Scientist: The target is a FecR protein domain-containing protein from Pseudomonadota, with this sequence: MKRLFLPLCVGFGLTLSTAPFADDSVIGYIKTSTDETAIIEAGNKSKAGLGSAVHVGDIIKTDANGSAGLTLKDNTVLSIGPNTELKIEAYQFLPEQDRLELNASLLSGTLHYISGVIAKLKPEAVRLNTPTGVIAVRGTRFLVKIAE

The starting minibinder is: EISPNSLAIIKFPGSKKTLYIILIDEDGNAYYVEVPPPEKDKVLELKPDDPILIKINNSPDEMLKKFLNQ

Structure prediction before any mutation:
């Protein structure tokens, strides 16, 4: 009787060591926040803390004692003061494909905007919606306060 | 049609609230503007020499503190 050993399956020992894919849906991170700052994502409210990820469609909300700052992947800085509701409506930062967009809504409160790479490359791609109107920014930074 | 030296362009799709805005250009010059709701939709282009802009000659950081802490 001949013994037939099957050849060993060499080269299948690394199915686990591959790094997970990066989460490309993240558009930025909270860099500063107070305890009265929340992120609302798909209807789920959570506390915004240092390093919290931000996605398109997220609402950043503060109460009367709140403030927060977030930095987007193109280095745009958005800082909000008390009684503020800021929603990220659209964001694209793929300059090699000419896909540049930052569309945000300031529904109430205050915003300090510092321009990033999107505004430098394609200023018309940056829009801030407010109850009063849509602001297309051309400078390096601005502050907006919505009357109560 | 937009001027290359514009600081901001505001389109008014109908609104009831005043905006209070500080604009800061590439040279660090700061300008204050109040934008009341218009009666009709229009486009407002803000240029550095527009008379609606009030140039801030004092410390912009002090103005920023007051603006944000209200």

Colleague: All structures and outcomes here are computed, by predicting each complex and scoring its interface, rather than measured.

Scientist: What does the binder swap P38→R do?

Colleague: P38 sits in a loop with no steady hold on the target. The mutant ranks higher and becomes the current lead. Arginine makes no lasting contact either, but binder I2 and A8 now rest against target A136 and V137, and binder S3 hydrogen-bonds to target R138. The benefit is probably indirect.

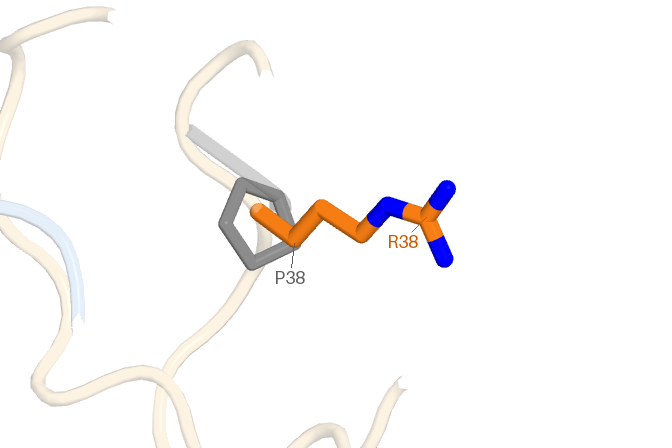
P38→R, with the old side chain gray and the new one orange; target residues, blue in close-ups, are too distant to appear here. The close-ups each come from a single predicted structure, whose polar contacts are dashed; the discussion ignores those that don't recur across predictions.

Scientist: And K11→E, in the first strand?

Colleague: K11 pairs its backbone with target V134. The mutant is a far poorer predicted binder, with no reliable placement on the target. Glutamate could make the same backbone bond, so the charge reversal may be responsible, though the contacts don't show how.

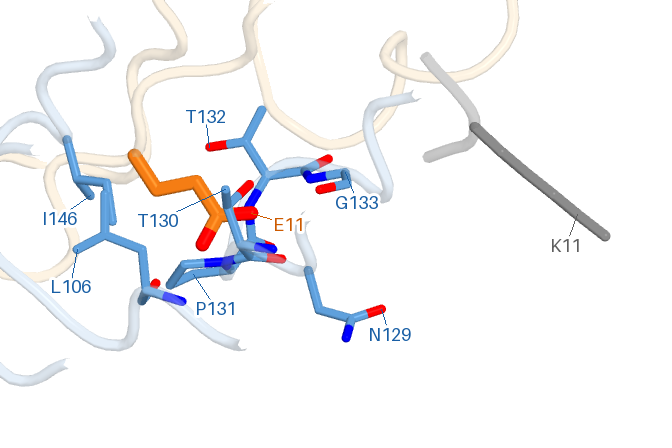
K11→E laid onto the earlier design's pose, near target N129, T130, P131, T132 and G133.

Scientist: What about Y20→K/L23→I/L64→E/L68→F?

Colleague: In the second strand, Y20 lies against target K145 and A147, and L23 against target V137. In the helix, L64 meets target L143, while L68 grazes target T110 and L143. This mutant ranks lower. E64 hydrogen-bonds to target H112 and F68 spreads over the surrounding patch, but K20 keeps only its backbone bond. Losing the tyrosine's packing may outweigh those gains.

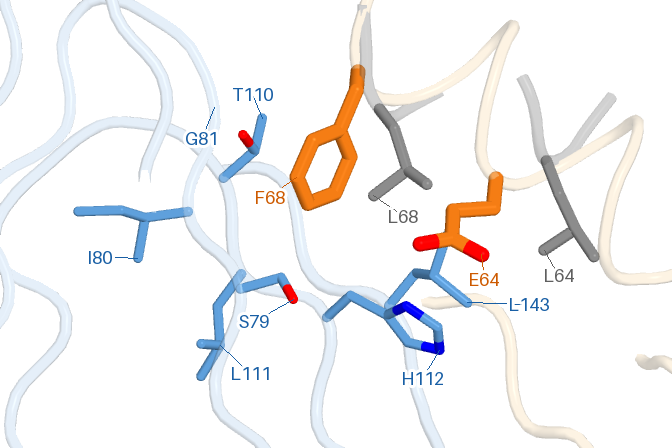
L68→F and L64→E beside target T110, L111, H112 and L143.

Scientist: How does E1→D/L7→F/Y20→G/F67→Y fare?

Colleague: Terminal E1 brushes target E124, first-strand L7 pairs with target R138, Y20 covers target K145 and A147, and helix residue F67 lies across target L143 to K145. The mutant is inferior by the score. The backbone bonds at 7 and 20 survive, but glycine has no side chain to pack, and Y67 hardly reaches target K145. Strand pairing alone seems insufficient.

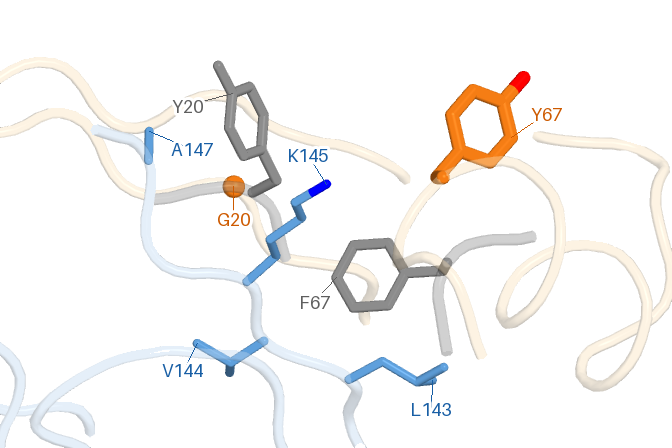
Y20→G and F67→Y with target L143, V144, K145 and A147.

Scientist: What happens with I24→V?

Colleague: I24, in the second strand, pairs with target T140 and R141 and leans on the latter. Predicted binding is about unchanged, so the current lead stays. Valine keeps those contacts, suggesting that isoleucine's extra carbon adds little.

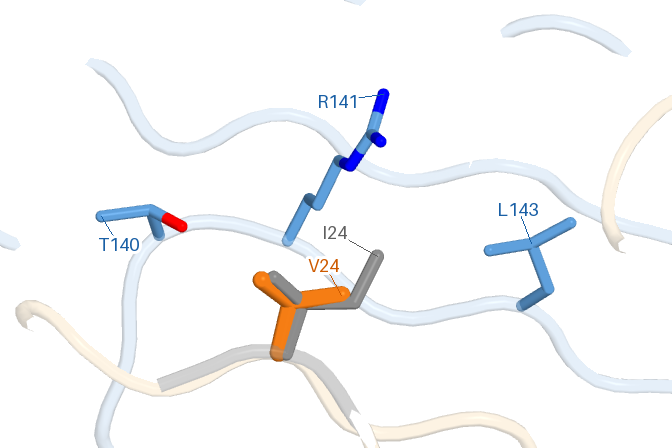
I24→V near target T140, R141 and L143.

Scientist: And E26→K, in the following loop?

Colleague: E26 only skims target G139 and T140. The mutant ranks about level and isn't kept. Lysine also just skims target T140, so charge probably matters little here.

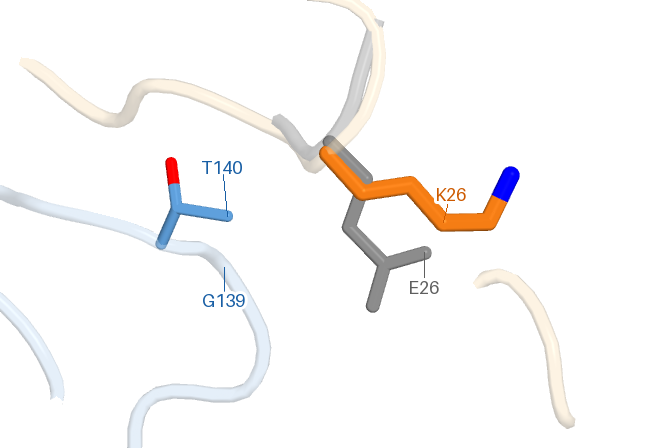
E26→K beside target G139 and T140.

Scientist: What comes of I2→R/L19→K/I21→L/Q70→F?

Colleague: Loop residue I2 covers target A136 to R138. In the second strand, L19 nestles among target T130, T132, I135 and I146, and I21 meets target V144. Terminal Q70 brushes target K145. The swaps are predicted to impair binding greatly, and no dependable complex emerges. Burying a charge in L19's largely nonpolar site is a plausible cause, though it isn't isolated.

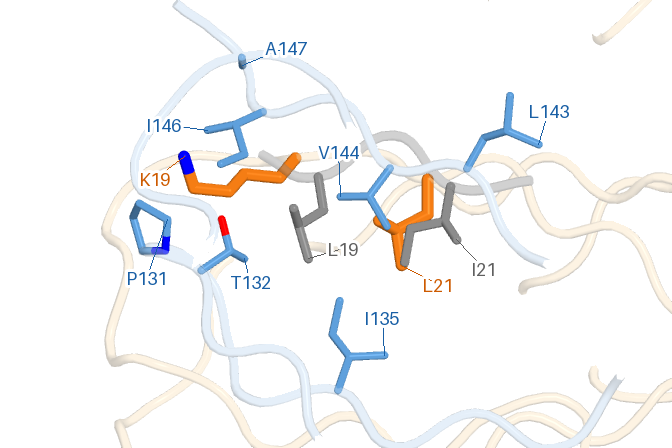
L19→K and I21→L laid onto the earlier design's pose, near target T132, I135, V144 and I146.

Scientist: What does P13→V do?

Colleague: P13 sits in the loop just past the first strand, against target T132 and G133. The mutant is a far better predicted binder and becomes the current lead. Valine keeps that packing and adds a backbone hydrogen bond with target T132, while binder K17 gains a bond to target A147. Proline has no amide hydrogen to donate, so replacing it likely lets the strand pairing run further.

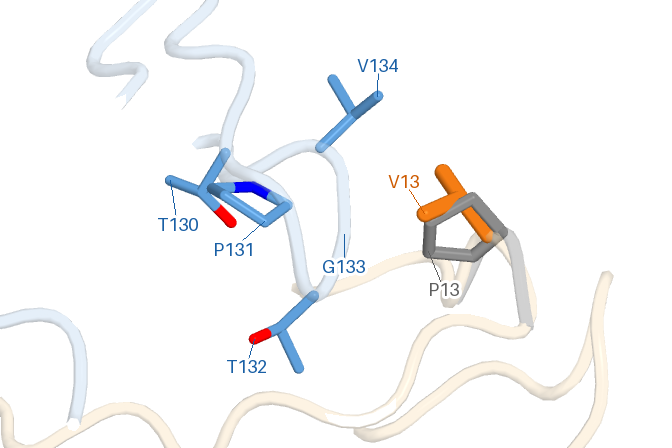
P13→V alongside target T132, G133 and V134.

Scientist: How about T18→Y/L23→K/I24→N/F67→L?

Colleague: Loop residue T18 pairs with target A147, L23 touches target V137, I24 pairs with target T140 and R141, and F67 covers target L143 to K145. The mutant ranks far lower, with no trustworthy binding position. Polar side chains at 23 and 24 may unsettle the second strand, but the swaps can't be separated.

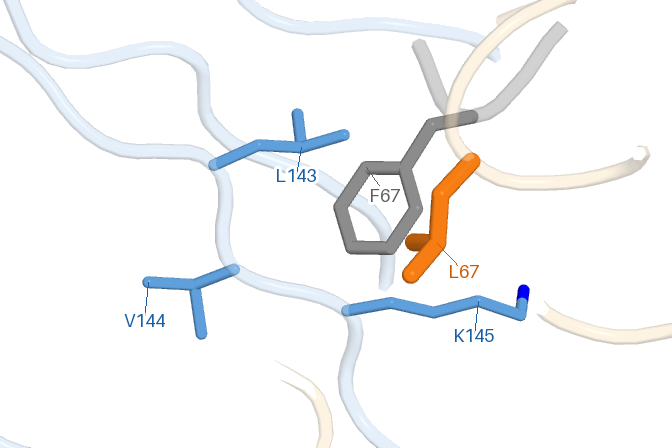
F67→L near target L143, V144 and K145.

Scientist: And L7→F/I24→V/V35→S/L64→M?

Colleague: L7 pairs with target R138, and I24 with target T140 and R141. Third-strand V35 grazes target T132, and L64 rests on target L143. This is a poorer predicted binder. M64 reaches target H112 and binder K17 forms a salt bridge with target E148, but binder F12 and K17 lose contacts with target T132. Perhaps serine at 35 supports that region less well.

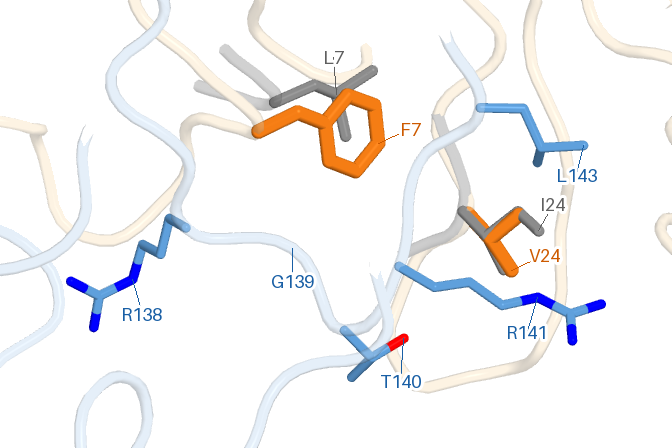
I24→V and L7→F with target R138, G139, T140 and R141.

Scientist: What about K11→R/I24→V/F67→L/L68→M?

Colleague: K11 pairs with target V134, and I24 with target T140 and R141. F67 spans target L143 to K145, and L68 now touches target H112 and L143. The mutant is superior by the score and becomes the current lead. R11 and V24 preserve the pairing, L67 still meets target L143, and M68 extends to target S79, I80 and T110. Flexible methionine may fit this patch well, though the gain belongs to the whole set.

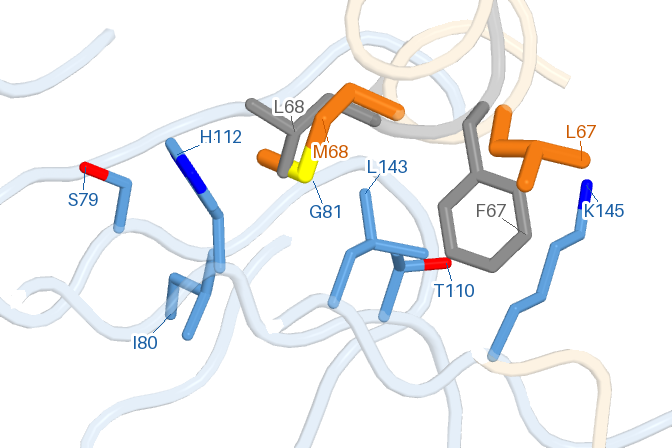
L68→M and F67→L near target S79, I80, T110, H112, L143 and K145.

Scientist: How does L7→G/I9→E/R11→E/I22→R compare?

Colleague: These strand residues pair with target R138, A136, V134 and L143, respectively. The mutant ranks far lower. Those bonds persist, and E9 adds a salt bridge to target R138, but binder A8 and L23 lose their packing against target V137. Glycine and the new charges may weaken the strands, and glutamate at 11 was already harmful alone.

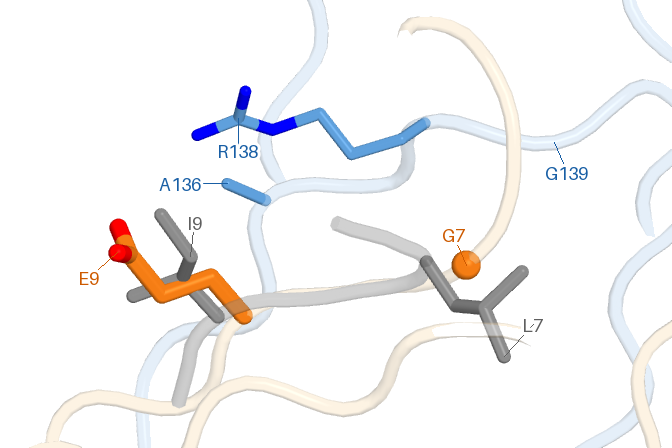
I9→E and L7→G beside target A136, R138 and G139.

Scientist: And E26→D?

Colleague: E26 lightly touches target G139 and T140. The mutant is about equal by the score, and the current lead stands. Aspartate makes the same faint contacts, which, as with lysine, suggests a tolerant position.

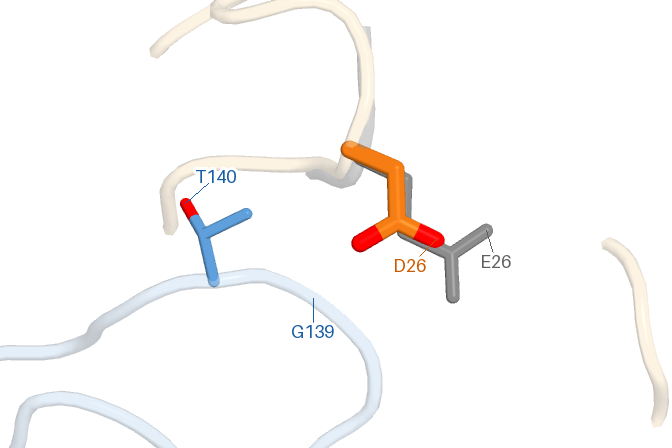
E26→D next to target G139 and T140.

Scientist: What happens with S3→R/L7→Y/L19→W/L64→F?

Colleague: Loop residue S3 brushes target R138, with which L7 pairs. L19 sits among target T130, T132 and I146, and L64 against target H112 and L143. The mutant is a much poorer predicted binder and can't be placed with confidence. Tryptophan may be too bulky for L19's site, although the other enlarged side chains could contribute.

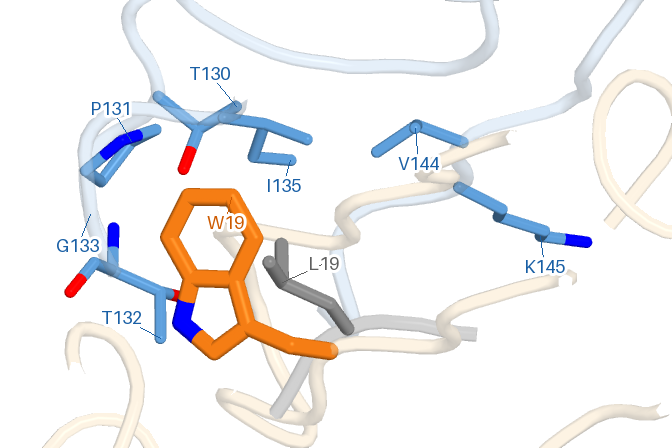
L19→W laid onto the earlier design's pose, among target T130, T132, I135 and V144.

Scientist: What of S6→Y/L7→W/D25→H/Q70→D?

Colleague: Loop residue S6 grazes target R138, L7 pairs with it, the backbone of second-strand D25 bonds to target T140, and Q70 skims target K145. The mutant is far inferior by the score, with no convincing docked arrangement. Adjacent large rings might crowd the start of the first strand, but there are no contacts to confirm that.

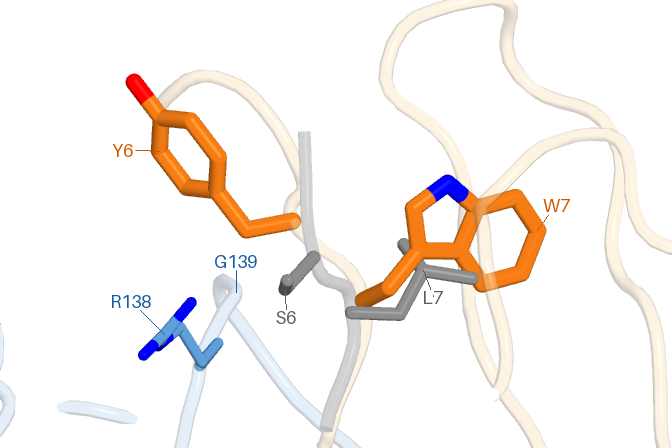
L7→W and S6→Y near target R138 and G139.

Scientist: And I9→R/V13→A/V35→I/L64→I?

Colleague: I9 pairs with target A136. V13 bonds to target T132 and rests against it and target G133. V35 grazes target T132, and L64 meets target H112 and L143. The set is predicted to improve binding and becomes the current lead. R9 and I64 keep the old contacts, while A13 loses packing but retains its backbone bond, suggesting that the bond matters more. Binder S15 and E26 gain packing against target P131 and G139, but no contact clearly explains the improvement.

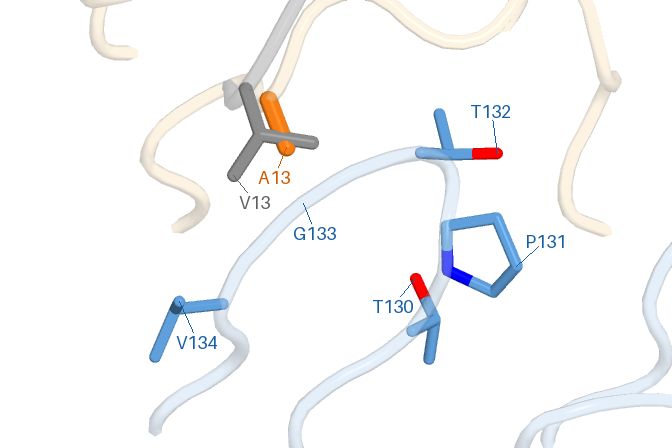
V13→A alongside target T132, G133 and V134.

Scientist: How about A8→L/A13→S/I22→S/P37→Y?

Colleague: First-strand A8 brushes target A136 and V137, A13 and I22 pair with target T132 and L143, and loop residue P37 skims target T132. The mutant ranks lower. Both serines keep the backbone bonds and L8 gains packing against target I135 and V137, so the contacts don't explain the drop. Serine at 22 may favor a strand less than isoleucine does.

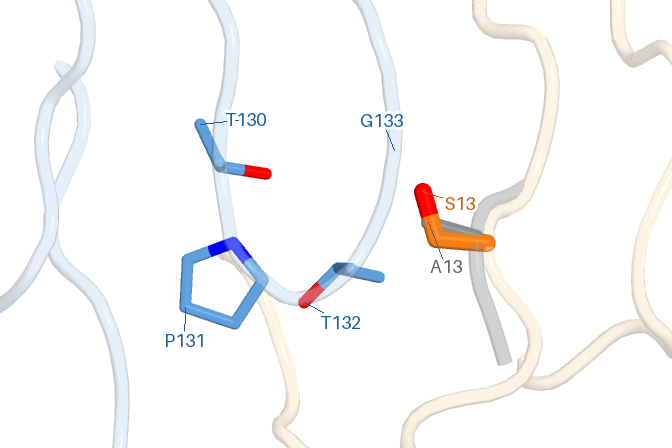
A13→S near target T130, P131, T132 and G133.

Scientist: What does F12→Y/Y20→F/I21→R/L23→I do?

Colleague: First-strand F12 touches target T132, Y20 covers target K145 and A147, I21 meets target V144, and L23 grazes target V137, R141 and F142. The swaps are predicted to impair binding severely. Most contacts remain, though binder L19 shifts from target I146 to V144. R21 puts a charged side chain against nonpolar target V144, a likely cost, as the other swaps are conservative.

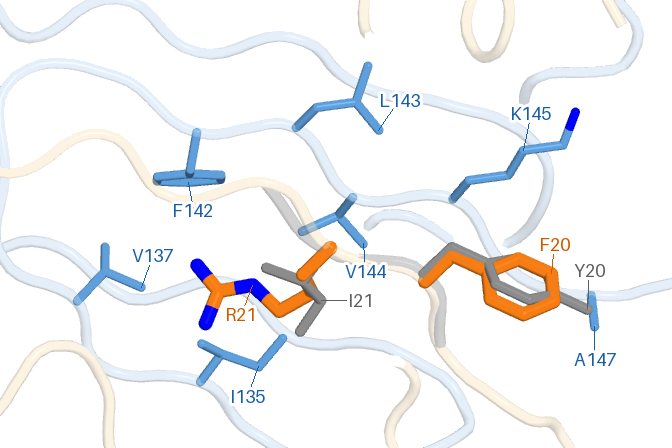
Y20→F and I21→R with target I135, V137, F142, V144, K145 and A147.

Scientist: Which design comes out best overall?

Colleague: The current lead, carrying I9→R/K11→R/P13→A/I24→V/V35→I/P38→R/L64→I/F67→L/L68→M. It ranks far higher than the start, and its interface is confidently predicted. Its sequence is: EISPNSLARIRFAGSKKTLYIILVDEDGNAYYVEIPPREKDKVLELKPDDPILIKINNSPDEMIKKLMNQ

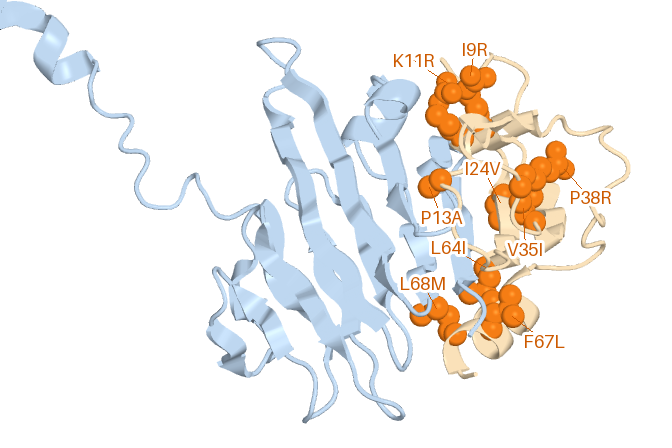
The whole final complex, with the target pale blue, the binder pale orange and side chains that differ from the start as orange spheres.

Scientist: So what does this target want from a binder?

Colleague: The predictions favor two binder strands pairing with the target's backbone. Binder positions 7, 9, 11 and 13 follow target R138 back to T132, while 18, 20, 22 and 24 follow target A147 back to T140. The clearest single lesson is to offer a backbone amide hydrogen at binder position 13, as valine and alanine do.

Among binder side chains, they favor medium-sized hydrophobic residues at 19 and 21, facing target I135, V144 and I146, an aromatic ring at 20 over target K145 and A147, and lysine or arginine at 11. Aliphatic helix residues at 64 and 67, with methionine at 68, cover target L143 and H112. Binder position 24 accepts isoleucine or valine, 26 tolerates either charge, and arginine at 38 seems to help indirectly.

They disfavor proline at 13 and glutamate at 11. Less certainly, since these swaps come in groups, they also disfavor charge at 19 or 21, great bulk at 19, losing the ring at 20, and polar residues at 22 to 24.